A nanobody against a gammaproteobacterial DNA-binding protein

The nanobody covered a largely helical surface on its target, a DNA-binding protein from Gammaproteobacteria. This surface took in the N-terminal helix, a central helix-loop-helix stretch, and the last helix with its tail. Nothing was measured at the bench, so all structures and effects on binding were computed predictions.

Target: MSIDDEIRAHLERLGVVPLLGGLIPESVTAELLGYAPSYLRRLAAAGQPPLPYVRRGNRRFYKVDDIRRFATETVG

Starting nanobody: QVQLQESGGGLVQAGGSLRLSCAASGSPLLLKTYGWYRQAPGKEREFVAGIVVFSRTKYADSVKGRFTISRDNDTVYLQMNSLKPEDTAVYYCAASDRGRSLSLGAIDYWGQGTQVTVSS

In silico complex, binder last:
């Protein structure tokens, strides 16, 4: 099963459909990565966001492509 | 600097249960992989269980069905049920900020270990 298939399957379990452009809300992205929904917000507030995001109003969104890269960034 | 601190070890009778905890602290890293390894006297450190991004878990064959790994933010748990004397070992928490690998070479951080002793 590819990384993309894993992401899709997990989103289906959470009942989440990506927005246009493959955008995933911050809390859902945290859950995909195995963290509490607020974890990425706390890291971003500390000036240390672990992956790129797109701001839409007062909300942060994460691209599926960036989540995939994050999950495989340091293939060691 | 990331630090890992294990707790929850101890002495238990065969057939009993223990729950190990591992707290990660230090720099605010989003650690991608957590695992548990164990080492019995005179033996090499061996993989027990791991959890990677997207909540995927892996287990050594010897513990499948008895042990469960889980994660809550920077705290990782190992629920150990139906314990056997051969589970006696020092259990080490392990973590990596590098991808999805659970191999020893991919581990960036180790805890100091917690003793689990299972009496017959």
């Amino acid at each position: 099963m590819s990384i993309d298939d894993e992401i899709r399957a997990h989103l289906e379990r959470l009942g989440v459909v990506p927005l246009l452009g493959g955008l995933i809300p911050e809390s859902v992205t945290a859950e995909l990565l195995g963290y509490a929904p607020s974890y990425l917000r706390r890291l971003a507030a500390a000036g240390q966001p672990p992956l790129p995001y797109v701001r839409r109003g007062n909300r942060r969104f994460y691209k599926v492509d960036d989540i995939r890269r994050f999950a495989t960034e340091t293939v060691g | 600097q990331v630090q890992l601190q294990e707790s929850g070890g101890g002495l238990v009778q065969a057939g009993g249960s223990l729950r190990l905890s591992c707290a990660a602290s230090g720099s605010p890293l989003l650690l991608k992989t957590y695992g548990w390894y164990r080492q019995a006297p005179g033996k090499e450190r061996e993989f027990v269980a791991g959890i990677v991004v997207f909540s995927r878990t892996k287990y050594a064959d010897s513990v499948k069905g008895r042990f469960t790994i889980s994660r809550d933010n920077d705290t990782v748990y190992l629920q150990m049920n139906s314990l056997k004397p051969e589970d006696t070992a020092v259990y080490y928490c392990a973590a990596s900020d590098r991808g999805r690998s659970l191999s020893l070479g991919a581990i960036d951080y180790w805890g100091q270990g917690t003793q689990v002793t299972v009496s017959s």

Numbering ran sequentially along each chain, with no antibody scheme. At the outset, the binder's CDR1 lay against target Tyr35, Tyr39 and Phe70, CDR2 against target Ile7, Leu32 and Leu33, and CDR3 near target Ala71 and Thr74. Each mutant was made from, and compared with, the best design so far, called the parent. All mutations were in the binder.

Under Phe54Tyr/Arg56Gln/Ser103Thr, the predicted interface became weaker. In CDR2, Phe54 had rested on target Ile7, Leu32 and Ile67, and Arg56 had formed a salt bridge with target Glu6. Ser103 in CDR3 had no lasting contact. The mutant could not be placed reliably, but a hydroxyl among nonpolar residues and a lost charge were both plausible costs.

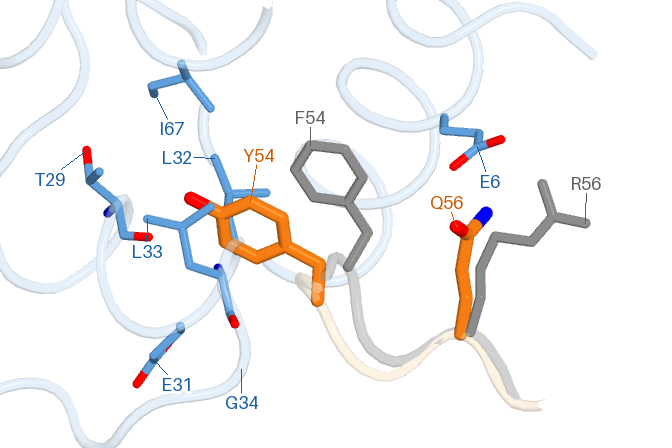
Phe54Tyr and Arg56Gln laid onto the parent's pose near target Glu6, Leu32 and Ile67, with old side chains gray, new ones orange and target residues blue. These views use one predicted model apiece and draw its polar contacts as dashes; a bond that most other predictions lack is treated as absent in the text.

Arg100Lys/Ser101Leu lowered predicted binding relative to the parent. Arg100 in CDR3 had touched target Ile3 and Ala71 and paired with target Glu6, while Ser101 had no regular partner. Lysine preserved the charge, yet no dependable pose emerged, and the cause stayed unclear.

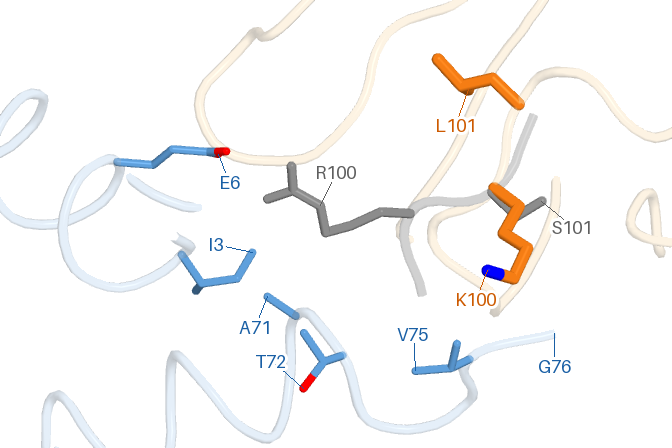
Arg100Lys and Ser101Leu laid onto the parent's pose near target Ile3, Glu6 and Ala71.

The Pro28Ile/Leu30Phe/Arg100Tyr mutant was expected to be less able to bind. In CDR1, Pro28 had grazed target Leu43 and Gln48, and Leu30 had nestled among target Tyr35, Tyr39, Leu43, Pro50 and Phe70. A rigid ring at 30 may have crowded that cluster, though the pose was uncertain and the other mutations could have contributed.

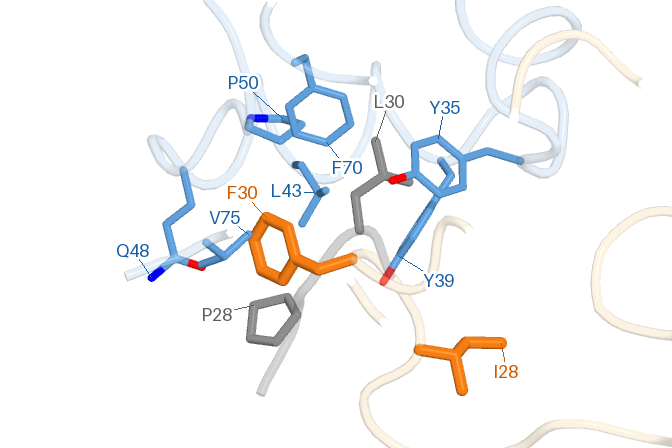
Leu30Phe and Pro28Ile beside target Tyr35, Tyr39, Leu43 and Phe70.

The computed effect of Leu30Val/Phe54Leu/Ser55His was favorable. Val30 kept most of leucine's partners, losing target Leu43. Leu54 retained target Ile7, Leu32 and Ala71, added His10 and Leu33, and made backbone hydrogen bonds with both added residues. Where Ser55 had only brushed target Gly34, His55 lay against target His10 and Gly34 and hydrogen-bonded to the backbone of target Glu31. CDR2 seemed better seated, although no mutation was isolated. This mutant became the parent.

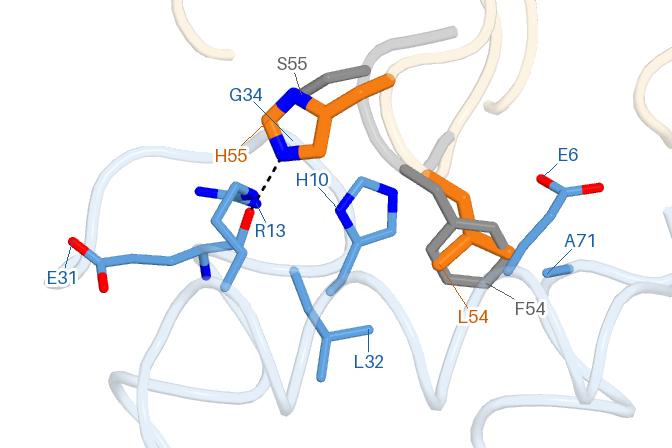
Phe54Leu and Ser55His near target His10, Glu31, Leu32 and Gly34.

For Leu31Met/Val53Leu/Asp97Asn, predicted affinity rose. Leu53 kept valine's contacts with target Tyr35 and Ala71 and also reached target Phe70, perhaps filling that hydrophobic patch more completely. Met31 made a backbone hydrogen bond to target Tyr35, which Leu31 had scarcely touched in the parent. Position 97 in CDR3 stayed off the target, while Arg98 gained target Val75. All three mutations were carried forward.

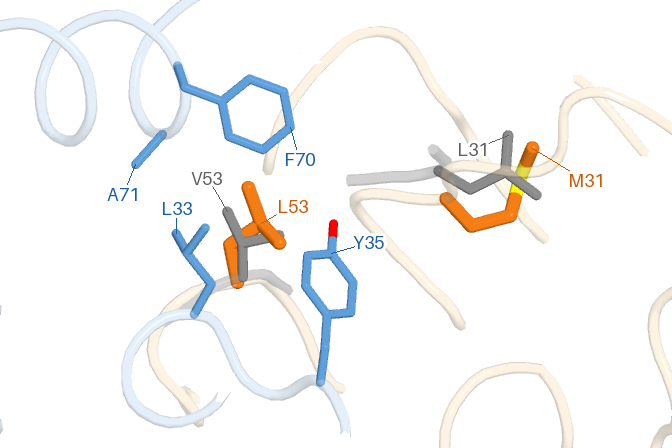
Val53Leu and Leu31Met beside target Leu33, Tyr35, Phe70 and Ala71.

Under Lys32Asn/Leu53Asn/Leu54Gly, the modelled interface became much weaker. Lys32 in CDR1 had leaned on target Phe70 and hydrogen-bonded to its backbone, and the leucines had covered nonpolar residues including target Ile7, Leu33 and Phe70. No reliable pose remained. Making one leucine polar and removing the other's side chain probably stripped much of the hydrophobic core from the interface.

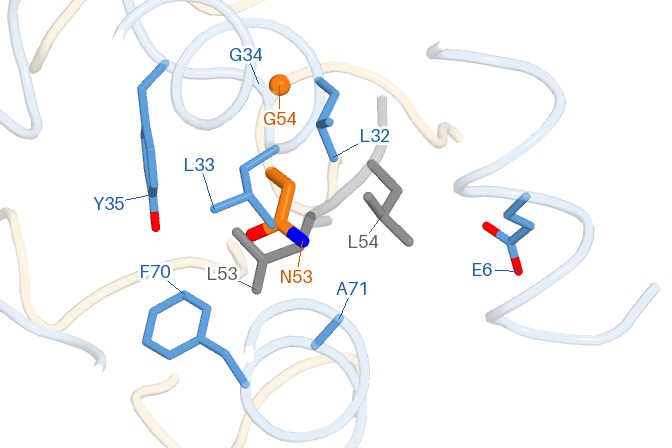
Leu54Gly and Leu53Asn laid onto the parent's pose near target Leu32, Leu33, Tyr35 and Phe70.

Arg100Asp improved predicted binding over the parent. The salt bridge to target Glu6 disappeared, and Asp100 only grazed target Ala71 and Thr72. Binder Arg56 gained a hydrogen bond to the backbone of target Ala71, and Leu54 lost contact with target Glu6. The shorter side chain may have made room for Arg56, though aspartate's own contacts explained little. The salt bridge was evidently dispensable, and Asp100 was kept.

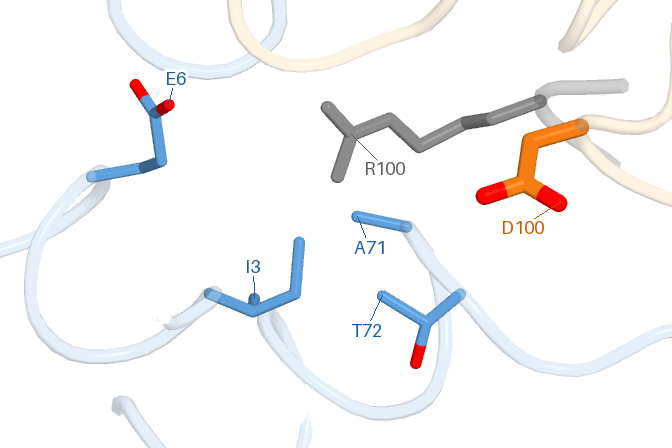
Arg100Asp near target Ile3, Glu6, Ala71 and Thr72.

The Lys32Arg/Leu54Val/Arg98Lys mutant was expected to be far less able to bind. Lys32 had hydrogen-bonded to the backbones of target Phe70 and Glu73, and Arg98 had paired backbone to backbone with target Val75. Valine, shorter and branched nearer the backbone, may have fallen short of Leu54's partners, such as target Ile7. With no trustworthy pose, the mutations could not be separated.

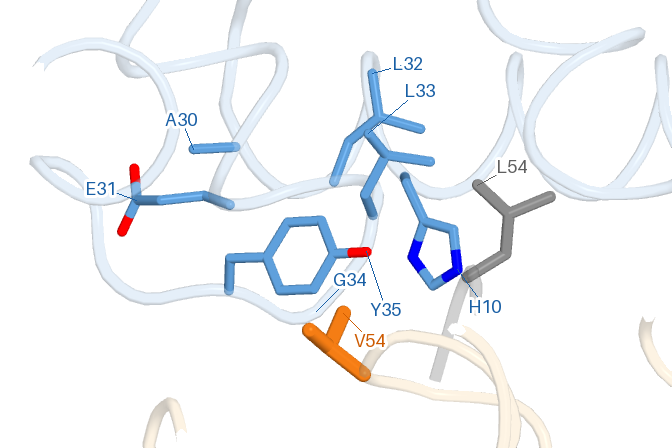
Leu54Val laid onto the parent's pose near target His10, Leu32 and Leu33.

The computed effect of Ser27Thr/Pro28Met/Asp100Tyr was strongly detrimental. Position 27 in CDR1 remained off the target, and Met28 reached target Leu43 where proline had no stable contact. Tyr100 settled against target Thr72, but binder Arg56 lost its hydrogen bond to target Ala71. The added packing did not translate into a predicted gain.

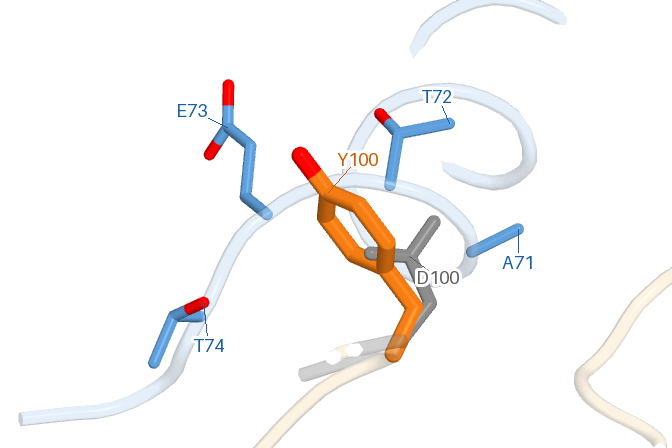
Asp100Tyr beside target Ala71, Thr72, Glu73 and Thr74.

For Leu53Tyr/His55Thr/Arg56Tyr, predicted affinity fell sharply. Leu53 had fitted among target Leu33, Tyr35, Phe70 and Ala71, while His55 and Arg56 had hydrogen-bonded to the backbones of target Glu31 and Ala71, respectively. The mutant had no convincing pose. Tyrosine may have been too large at 53, and the other replacements may have been unable to reproduce those bonds.

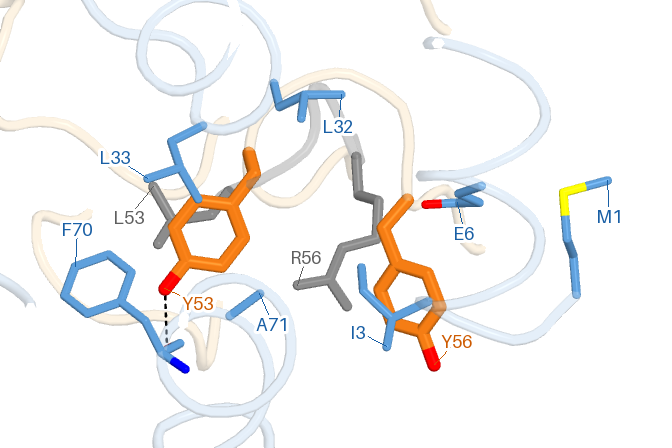
Leu53Tyr and Arg56Tyr near target Ile3, Glu6, Leu33 and Phe70.

Under Asp100Tyr/Gly105Ser, the modelled interface became much weaker. Tyr100 again lay on target Thr72, and position 105 in CDR3 had no lasting contact before or after. Binder Val30 lost target Phe70. These small changes did not account for so large a drop.

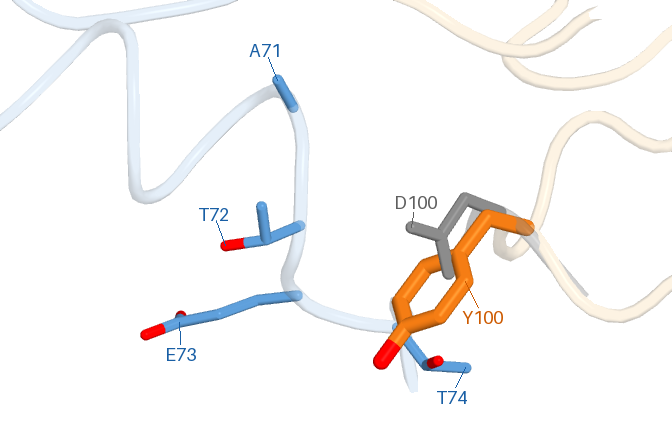
Asp100Tyr next to target Thr72, with Ala71, Glu73 and Thr74 also drawn.

Pro28Met/Tyr34Met improved predicted binding. Met28 lay across target Leu43 and Ala46, a nonpolar patch suited to its long, flexible side chain. Binder Leu29 gained target Leu43 and Asp100 gained target Thr72, while Val30 gave up target Leu43, Pro50 and Phe70. Binder position 34 made no contact with either side chain but could have acted indirectly, so Met28 could not take sole credit. Both mutations passed to the new parent.

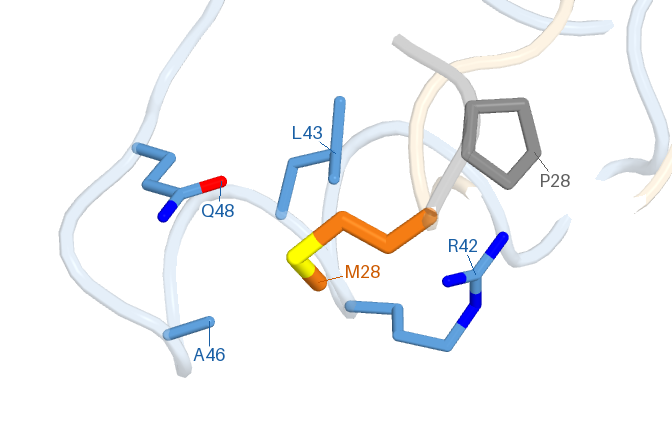
Pro28Met near target Arg42, Leu43, Ala46 and Gln48, with the old binder laid onto the new pose.

The Ser27Thr/Lys58Asp/Asp100Tyr mutant was expected to bind far less well. Position 27 and CDR2 position 58 stayed clear of the target, and Tyr100 touched target Thr72 as aspartate had. In CDR1, Met28 traded target Ala46 for Gln48, and Leu29 left target Leu43. Val30 regained target Pro50 and Phe70 but lost a backbone hydrogen bond to target Tyr39.

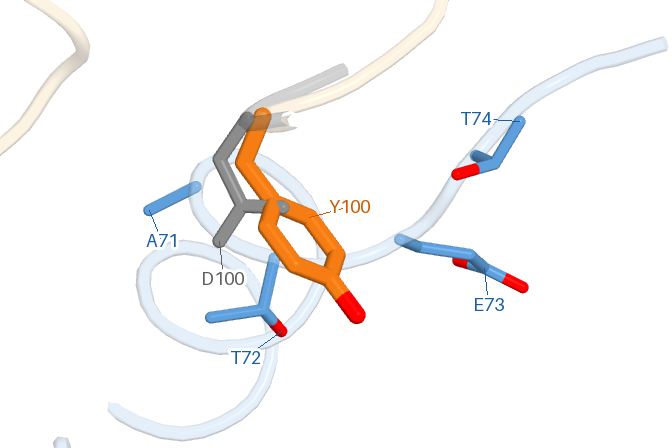
Asp100Tyr with target residues Ala71 through Thr74.

The computed effect of Asp100Tyr alone was strongly detrimental. Target Thr72 remained its partner, and CDR1 contacts shifted just as in the preceding mutant. Tyrosine was therefore sufficient for a large predicted loss here, and likely contributed to the earlier losses that included it. Its bulk or the missing negative charge may have mattered, but the local contacts did not show which.

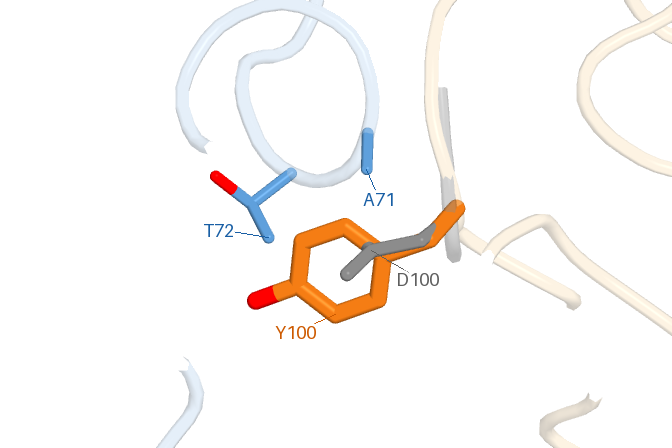
Asp100Tyr beside target Ala71 and Thr72.

For Leu53Met/Leu54Met/Asp100Asn, predicted affinity fell steeply. Met53 lost target Leu33. Met54 gained target Ile3 and Glu6 but lost its packing on target Leu33 and the hydrogen bond to target His10, which binder His55 also stopped touching. Asn100 formed new hydrogen bonds to the backbones of target Phe70, Ala71 and Glu73, without rescuing the mutant. Branched leucines may have fitted better than linear methionines, though the lost charge at 100 was another candidate.

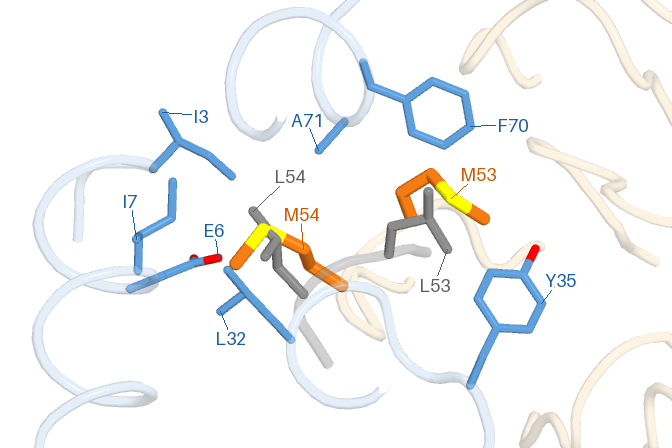
Leu54Met and Leu53Met among target Ile3, Ile7, Leu32, Tyr35 and Phe70.

Under Met28Ile/His55Gly/Asp100Tyr, the predicted interface became much weaker. Met28 had covered target Leu43 and Ala46, and glycine removed the ring with which His55 had met target His10. No pose could be assigned with confidence. Since Asp100Tyr was costly by itself, this said little about the other two positions.

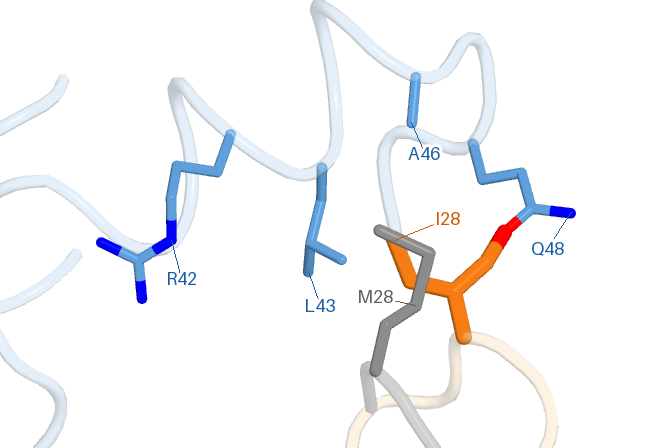
Met28Ile near target Arg42, Leu43, Ala46 and Gln48.

Leu102Tyr greatly reduced predicted binding. Neither side chain at this CDR3 position held a contact with the target. Even so, Met28 lost target Ala46, Leu29 lost target Leu43, and Val30 lost its hydrogen bond to target Tyr39, while Val30 and Met31 gained other contacts. An indirect effect through the shape of CDR3 was possible but not established.

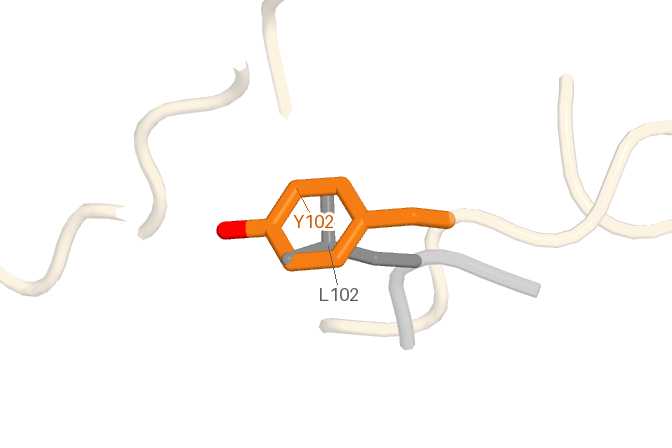
Leu102Tyr, with no target residue close enough to be drawn.

The Ser96Gly/Ile107Met mutant was expected to be less able to bind. Both CDR3 positions lay off the target before and after. Met31 gained a backbone hydrogen bond to target Tyr35, but Met28 and Leu29 lost target Ala46 and Leu43, respectively. Glycine may have loosened the base of CDR3, though the contacts gave no direct explanation.

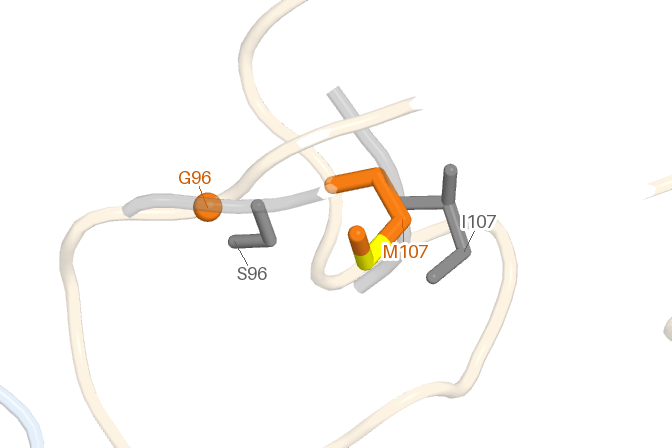
Ser96Gly and Ile107Met, with no target residue near enough to be shown.

The best design overall was the parent produced by Pro28Met/Tyr34Met. It carried Pro28Met/Leu30Val/Leu31Met/Tyr34Met/Val53Leu/Phe54Leu/Ser55His/Asp97Asn/Arg100Asp, had a confidently modelled interface, and was predicted to bind far better than the starting nanobody.

Final nanobody: QVQLQESGGGLVQAGGSLRLSCAASGSMLVMKTMGWYRQAPGKEREFVAGIVLLHRTKYADSVKGRFTISRDNDTVYLQMNSLKPEDTAVYYCAASNRGDSLSLGAIDYWGQGTQVTVSS

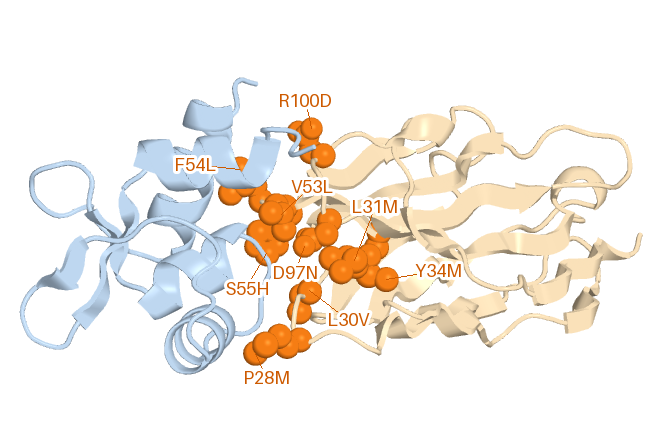
The whole final complex, with the target pale blue, the binder pale orange and side chains that differ from the start as orange spheres.

For this target, the predictions favored an interface centered on CDR2. Leucines at binder positions 53 and 54 covered target Ile7, Leu32, Leu33, Tyr35, Phe70 and Ala71, flanked by His55 at target His10 and Glu31 and by Arg56 at target Ile3, Glu6 and Ala71. In CDR1 they favored nonpolar side chains, with Met28 and Leu29 toward target Leu43 and a compact Val30 against target Tyr35 and Tyr39. Hydrogen bonds to the target backbone completed the site, from binder Lys32 to Phe70, framework Asn73 to Ala36, and Arg98 to Val75. Most of these preferences came from combined mutations and remained inferences.

The clearest single preference was at binder position 100, where aspartate was predicted to outperform both arginine and tyrosine. The predictions argued against tyrosine at 100 or 102 and, less directly, against polar, bulky or linear replacements for the CDR2 leucines or a shorter side chain at 54. They also favored leaving CDR3 residues such as Ser96, Leu102 and Ile107 unchanged, even though these made no lasting contact with the target.